# Reading a minibinder interface on a Legionellaceae methyltransferase

The surface this binder covers is made of a helix, the exposed edge of a neighbouring strand and nearby loops. It belongs to a SAM-dependent methyltransferase from Legionellaceae, and the sequence shown may be a single domain of that protein.

Target sequence: MKLNDYSFKAKEYAIADNGGTTHVAFKNIPALINKHASGKKTLDYGCGTGCSTLFLAETGLDVEGVDICPHMLQEASNHTDIPLTLIQSAQLPYDNNCFNIVFSSFVLFEIGSKAEMIDVFNEIYRVLAPGGVFISITGTEELYKKKWLTMDVDFPENKNLKSGDIAKVLLSDVNVLVYDYYWTHEDYLEVINKTHFMHVETMRPLGDKNDGYAWIDEEKYPPYVIYILKKGFTAYPAQTGNKPKSGCFVC

Starting minibinder, 68 residues: MAKLKLKTKKGEEIEAIIPKGQDPDKTSLLIAEKDEKGKEFAKVIKKKTLELTGKALEQIKKLAKELQ

Backbone model:
Amino acid sequence: MKLNDYSFKAKEYAIADNGGTTHVAFKNIPALINKHASGKKTLDYGCGTGCSTLFLAETGLDVEGVDICPHMLQEASNHTDIPLTLIQSAQLPYDNNCFNIVFSSFVLFEIGSKAEMIDVFNEIYRVLAPGGVFISITGTEELYKKKWLTMDVDFPENKNLKSGDIAKVLLSDVNVLVYDYYWTHEDYLEVINKTHFMHVETMRPLGDKNDGYAWIDEEKYPPYVIYILKKGFTAYPAQTGNKPKSGCFVC
Amino acid sequence: MAKLKLKTKKGEEIEAIIPKGQDPDKTSLLIAEKDEKGKEFAKVIKKKTLELTGKALEQIKKLAKELQ
Repeated sequence: MKLNDYSFKAKEYAIADNGGTTHVAFKNIPALINKHASGKKTLDYGCGTGCSTLFLAETGLDVEGVDICPHMLQEASNHTDIPLTLIQSAQLPYDNNCFNIVFSSFVLFEIGSKAEMIDVFNEIYRVLAPGGVFISITGTEELYKKKWLTMDVDFPENKNLKSGDIAKVLLSDVNVLVYDYYWTHEDYLEVINKTHFMHVETMRPLGDKNDGYAWIDEEKYPPYVIYILKKGFTAYPAQTGNKPKSGCFVC
Repeated sequence: MAKLKLKTKKGEEIEAIIPKGQDPDKTSLLIAEKDEKGKEFAKVIKKKTLELTGKALEQIKKLAKELQ
């Protein structure tokens, strides 16, 4: 079941992605890339209308984008010549070990099950080179409870949210409703712990009065969380088919 | 989404993917591909780069209008 239908609102999403509350997360990404990245070859997983893809390219990365939504990609192509590819969820048409960085913003809360999220993480792990980093921006629990500059979340649907529930969000600058699956930090840790990623950092950035925005709650509560996950230099093979028999695998 | 098989001016056979509600006048197309392992995907390619015939361009516009 498709949580959001982007077929008729891609232009509005491109406008909404161009700043506001999301700046709280994106302002920290260049420093995190500098701290953790081993190279420049980058995949933007769930690139949408290409705002994050352009942001990454402007930091000097060698970036390409993928998304499951054809309408978002076609809107992105109006703004960039960066390579864009339509995919099915968790099915990346790349070889093992080909990216230094995989970046994903605002994708994880569109995934409706932990099992599917694990499949996405495992596919990202496969395409990352040893020493590569997966940087993911997703929503905090506070995202659905506080007052934000560019989002209105004061809806009855958002009272008493439990893991897997659907939260309602109004992108107030463009007057567009979107829906997120609600996942807690503990839910994301559960997913991470079922993968081979090393969890090296978690950041919950706050707005700052010097950011150039008239923040509402962004200075007091983090709307987003950034997970930094690394693929070790001894890469784990993707789990496929045949496993060695117990006790027989000596060489 | 609907798939449309086309030939380029050079005779190359390609398959375009036309999403429901697509603007018939978009300058790019989704071109279906399959990797060596059989994974299906599509690349965003400018119509100019594909060197499409006038007939192929009209087929694309017609299908996009029908999917409105």

In the starting design, binder loops meet the target helix at Pro70, His71, Gln74 and Ser77. The binder's fourth strand pairs with the target strand running from Leu84 to Leu86 and reaches the target loop at Pro93.

All structures and binding effects here are predicted by computation, and none is measured in a laboratory. Each variant is made from the best design so far, called the template, and compared with it.

## 1. Q22F

Q: What does Q22F do to the binder's affinity for the target?

A: It raises the predicted affinity. Binder loop residue 22 rests against target Gln74 both as glutamine and as phenylalanine, but the ring may offer a broader packing surface. Contacts also appear elsewhere: binder Lys26 forms a salt bridge with target Glu75, while binder Lys39 and Val44 meet target Leu92 and Leu73, respectively. Q22F is carried forward.

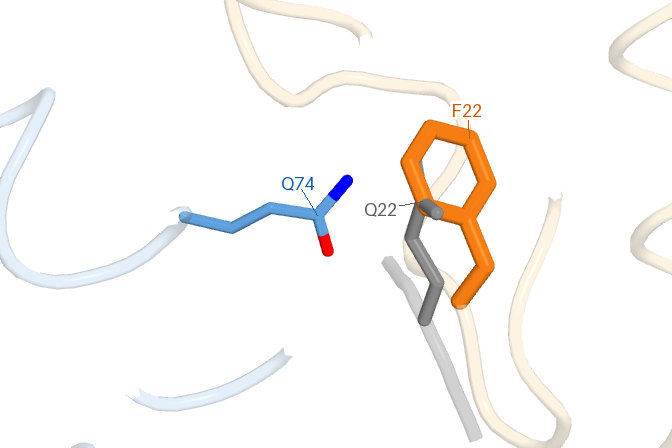
Q22F beside target Gln74, with the old side chain in gray, the new one in orange and the target in blue. Dashes in these pictures mark polar contacts in a single prediction; the discussion ignores those that don't recur across predictions.

## 2. F41L

Q: Judge the F41L variant: does binding to the target drop?

A: Yes, predicted binding drops sharply. Phe41, on the binder's fourth strand, lies against target Thr85 and Pro93, and with leucine the binder cannot be placed reliably. Leucine is also hydrophobic, so the ring's reach and flat shape probably matter. The template keeps Phe41.

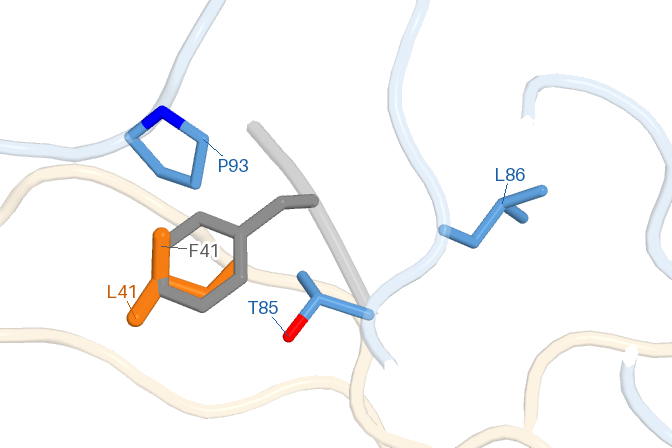
F41L with target Thr85, Leu86 and Pro93.

## 3. V44W

Q: Would you expect V44W to help this binder engage the target?

A: No, it is predicted to hinder engagement severely. Binder Val44 nestles against target Leu73 and Leu84 while its backbone hydrogen-bonds to that of Leu84. With tryptophan, no dependable complex emerges. The bulky indole probably cannot fit without prying the paired strands apart, and the mutation is dropped.

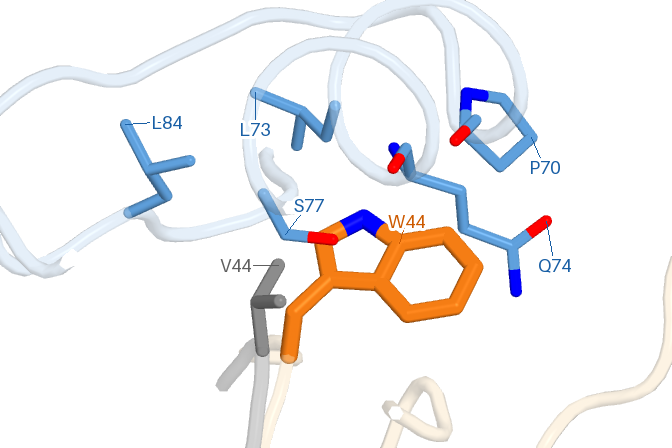
V44W overlaid on the template's pose, among target Pro70, Leu73, Gln74, Ser77 and Leu84.

## 4. V44D

Q: Would you expect V44D to loosen this binder's hold on the target?

A: Yes, the modelled hold loosens greatly, leaving the binder's position uncertain. Aspartate is close to valine in size, but it would put a charge against target Leu73 and Leu84, where shedding water is costly. Taken with V44W, this suggests that the site needs a side chain both compact and nonpolar. Binder Val44 stays.

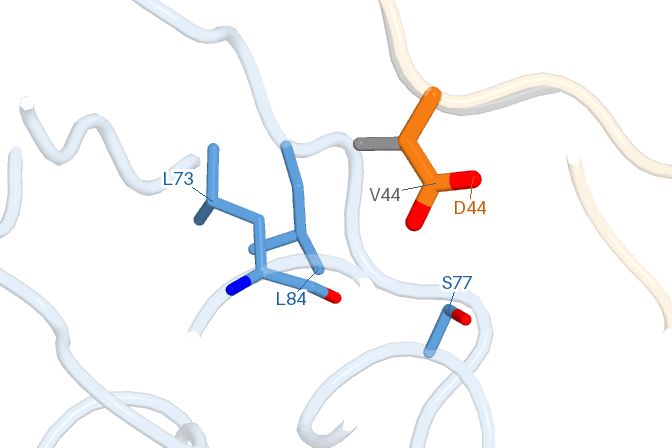
V44D superimposed on the template's pose, near target Leu73, Ser77 and Leu84.

## 5. P19L+G21P+A42G+V44W

Q: Does the P19L+G21P+A42G+V44W variant still hold onto the target as well as before?

A: No, it is computed to hold on far less well. In the template, binder Pro19 sits against target Pro70 and His71, binder Gly21 grazes that histidine, and binder Ala42 contacts target Leu86 and pairs with its backbone. The variant has no trustworthy bound arrangement. V44W is damaging alone and could account for the loss, so the other mutations cannot be judged. None is kept.

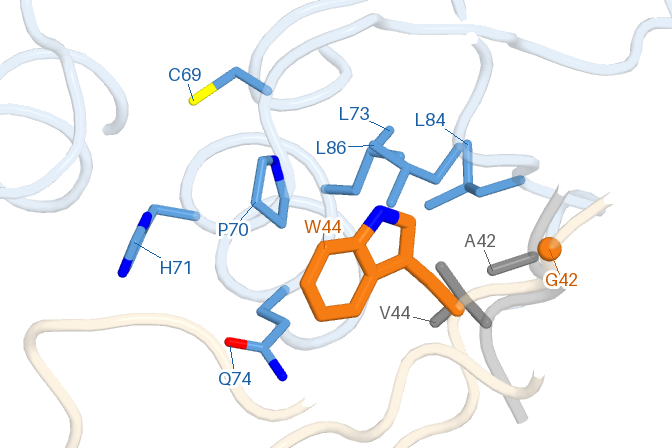
V44W and A42G laid onto the template's pose, with target residues including Leu73, Leu84 and Leu86.

## 6. K26L+D35E+K39R+K46D

Q: Does K26L+D35E+K39R+K46D disrupt the binder's association with the target?

A: Yes, predicted association is badly disrupted. Binder Lys26, Lys39 and Lys46 form salt bridges with target Glu75, Glu123 and Asp81, respectively, while binder Asp35 only brushes target Pro93. The variant cannot be positioned with confidence. Removing the charge at 26 and reversing it at 46 are plausible causes, but the mutations are not separated here. The template is unchanged.

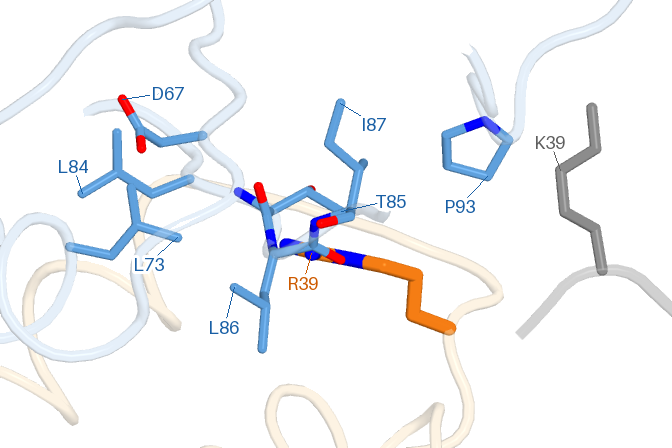
K39R overlaid on the template's pose, with target residues including Thr85, Ile87 and Pro93.

## 7. K39L

Q: What does K39L do to the binder's affinity for the target?

A: Nothing meaningful; predicted affinity holds steady. Binder Lys39 touches target Gln91 and Leu92, hydrogen-bonds to the Leu92 backbone and pairs with target Glu123, but it also sits near the like charge of target Arg126. Leucine simply leans on target Gln91 and Pro93. Nonpolar packing and relief from repulsion may offset the lost polar bonds. The mutation is not adopted.

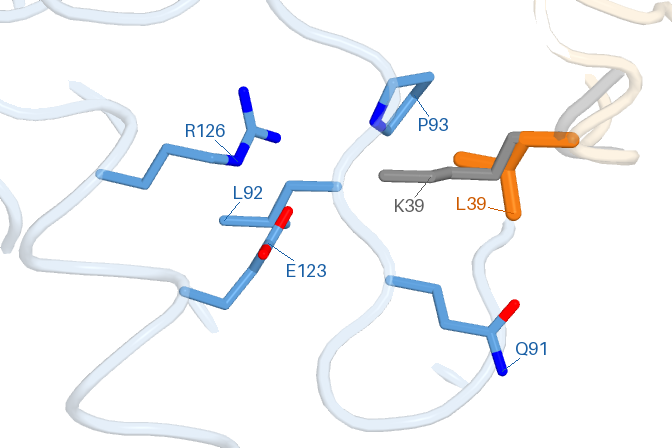
K39L among target Gln91, Leu92, Pro93, Glu123 and Arg126.

## 8. P19R

Q: Judge the P19R variant: does binding to the target drop?

A: Yes, computed binding falls steeply. Binder Pro19 fits against target Pro70 and His71, whereas the arginine variant finds no well-defined placement. Proline both stiffens a loop and presents a compact nonpolar face, and a long, charged side chain probably serves neither purpose. Pro19 is retained.

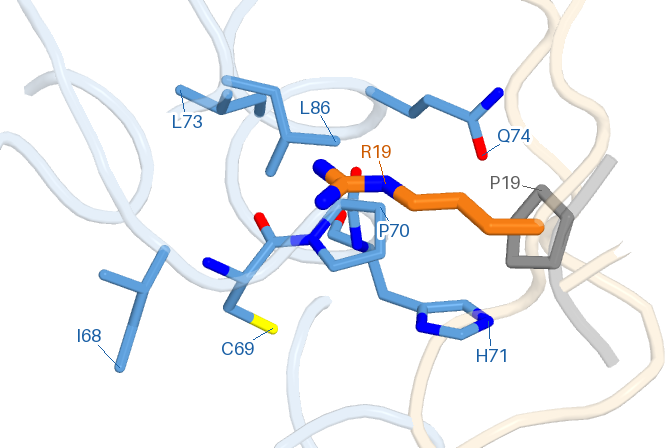
P19R set onto the template's pose, with target residues including Pro70, His71 and Gln74.

## 9. T27H+E33Y+K39I+I45Y

Q: Would you expect T27H+E33Y+K39I+I45Y to help this binder engage the target?

A: Yes, it is predicted to help. Binder Thr27 only skims target Asn78, whereas His27 settles against target Gln74. Binder Ile39 keeps contact with target Gln91, giving up the lysine's polar bonds along with its charge near target Arg126. Binder positions 33 and 45 make no lasting target contact before or after, and binder Lys26 loses its contacts with target Gln74 and Glu75.

The new histidine packing is a plausible contributor, but no mutation can be credited alone. All four enter the template.

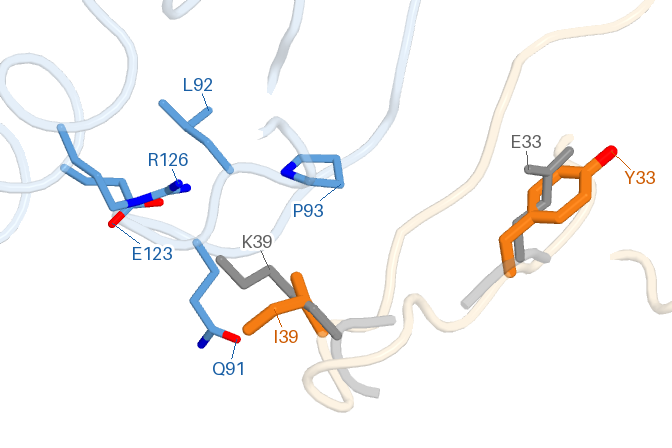
K39I and E33Y with target Gln91, Leu92, Pro93, Glu123 and Arg126.

## 10. K34E

Q: Would you expect K34E to loosen this binder's hold on the target?

A: Yes, the predicted hold becomes much looser, and the bound geometry is unresolved. Lys34, on the binder's third strand, has no persistent contact with the target, so the contacts do not explain this result. The charge reversal might disturb the binder's own sheet. The template keeps Lys34.

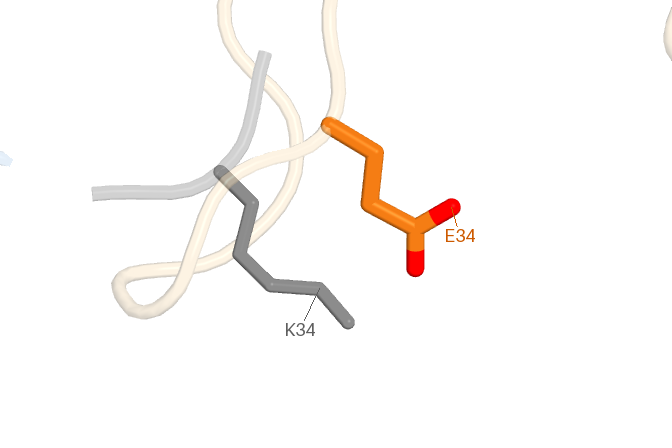
K34E overlaid on the template's pose, with no target residue close enough to draw.

## 11. D35N

Q: Does the D35N variant still hold onto the target as well as before?

A: No, it is expected to hold on far less well, and no reliable complex is modelled. Binder Asp35 makes only glancing contact with target Pro93, too little to explain the loss. Asparagine has nearly the same shape without the charge, which hints at a role for the carboxylate, perhaps within the binder. Asp35 stays.

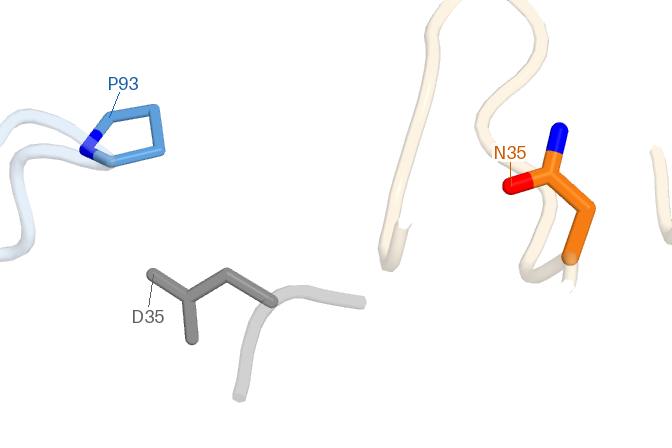
D35N superimposed on the template's pose, beside target Pro93.

## 12. L57E

Q: Does L57E disrupt the binder's association with the target?

A: No, predicted association is essentially unaffected. Position 57 lies in the binder's helix, and neither leucine nor glutamate makes sustained contact with the target. That may be why such a large chemical change is tolerated. It brings no clear gain and is not carried forward.

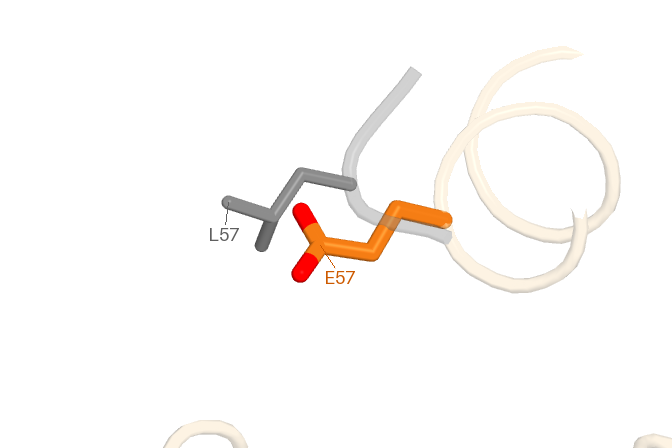
L57E, with no target residue near enough to show.

## 13. H27R

Q: What does H27R do to the binder's affinity for the target?

A: It lowers the computed affinity greatly. Binder His27 lies against target Gln74, and with arginine the binder's placement becomes doubtful. Earlier templates dock with threonine here, so losing the histidine contact is probably not the whole story. Arginine's length or charge may itself suit this loop poorly. His27 remains.

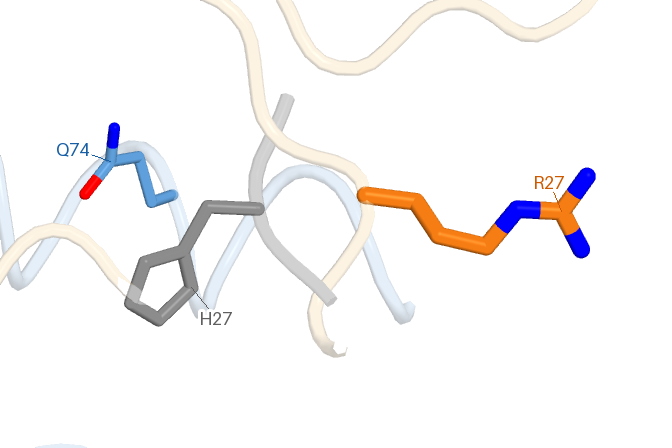
H27R laid onto the template's pose, next to target Gln74.

## 14. H27T+S28T+D35I+K43V

Q: Judge the H27T+S28T+D35I+K43V variant: does binding to the target drop?

A: Yes, modelled binding drops a long way, with no clear docking arrangement. In the template, binder His27 meets target Gln74, while binder Ser28 hydrogen-bonds to target Ser77 and makes a backbone hydrogen bond to Gln74. Binder Asp35 grazes target Pro93, and binder Lys43 brushes target Leu84 and Thr85. The D35N result makes D35I a suspect, though the loop mutations may also contribute. The set is discarded.

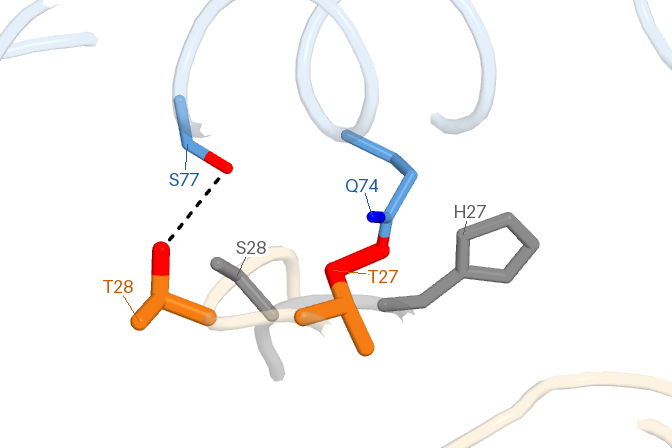
S28T and H27T with target Gln74 and Ser77.

## 15. K46D

Q: Would you expect K46D to help this binder engage the target?

A: No, it is predicted to hinder engagement strongly. Binder Lys46, in the loop after the fourth strand, hydrogen-bonds to the backbone of target Ser77 and forms a salt bridge with target Asp81. Aspartate maintains no target contact, and the binder shifts position. Its carboxylate cannot donate that hydrogen bond and probably repels Asp81. This mutation could also account for the loss in variant 6. Lys46 is kept.

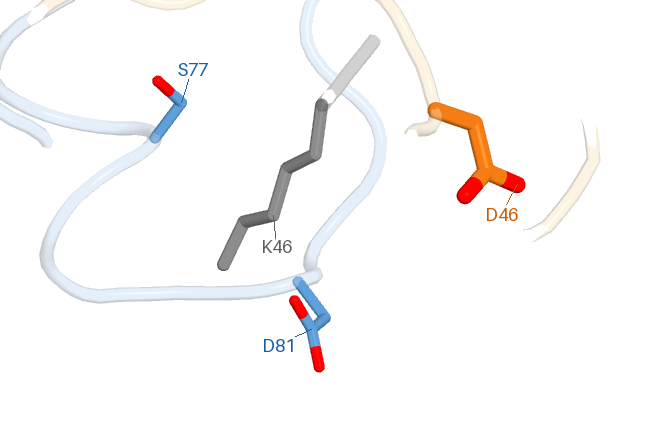
K46D with target Ser77 and Asp81.

## 16. S28T+F41Q+V44S+L50V

Q: Would you expect S28T+F41Q+V44S+L50V to loosen this binder's hold on the target?

A: Yes, the predicted hold weakens drastically, and no convincing complex remains. Polar side chains replace binder Phe41, which covers target Thr85 and Pro93, and binder Val44, which meets target Leu73 and Leu84. Both positions are sensitive to single mutations, so lost hydrophobic packing is a likely cause. S28T might also disturb the hydrogen bonds to target Gln74 and Ser77, while binder Leu50 has no regular target contact. The template stands.

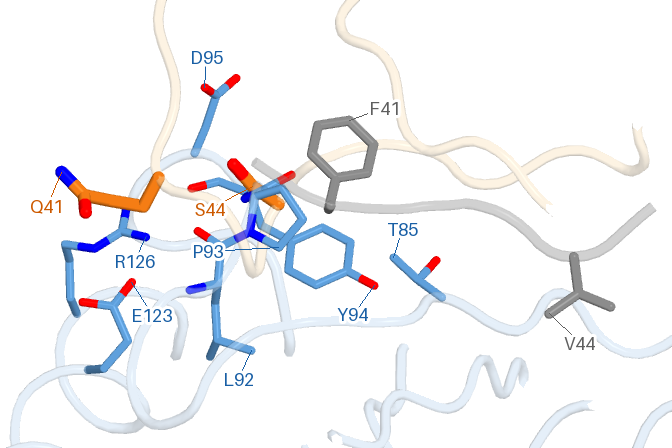
F41Q and V44S overlaid on the template's pose, with target residues including Thr85, Leu92 and Pro93.

## The resulting design

The best design is variant 9, which carries Q22F+T27H+E33Y+K39I+I45Y relative to the start. It is predicted to bind far better than the starting design, and its interface is modelled with confidence.

Final sequence: MAKLKLKTKKGEEIEAIIPKGFDPDKHSLLIAYKDEKGIEFAKVYKKKTLELTGKALEQIKKLAKELQ

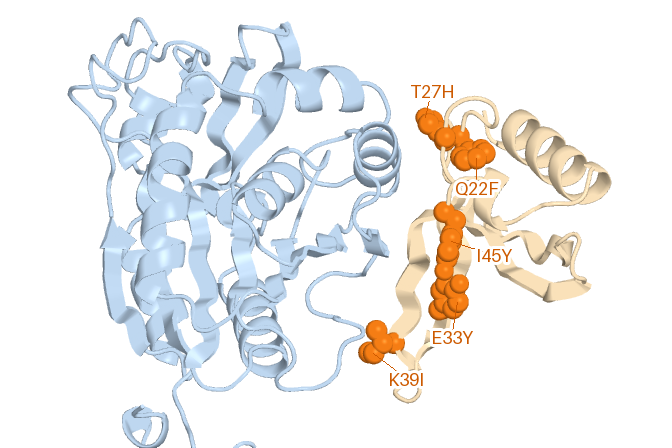
The whole final complex, with the target in pale blue, the binder in pale orange and the side chains that differ from the start as orange spheres.

## What this target wants from a binder

The predictions favor a binder strand that pairs with target Leu84 and Leu86 through the backbones of Val44 and Ala42. On that strand, they favor an aromatic ring at 41 over target Thr85 and Pro93, and a compact nonpolar side chain at 44 against target Leu73 and Leu84. Just beyond it, a positive charge at binder position 46 complements target Asp81.

Along the target helix, the favored design sets binder Pro19 against target Pro70, the rings of binder Phe22 and His27 against target Gln74, and binder Ser28 within hydrogen-bonding reach of target Ser77. Binder position 39 can trade its salt bridge for aliphatic packing, and position 57 tolerates glutamate.

On the binder, the predictions argue against great bulk or charge at 44, leucine at 41, an acid at 46 and arginine at 19 or 27. They also favor keeping Lys34 and Asp35, even though neither makes substantial contact with the target.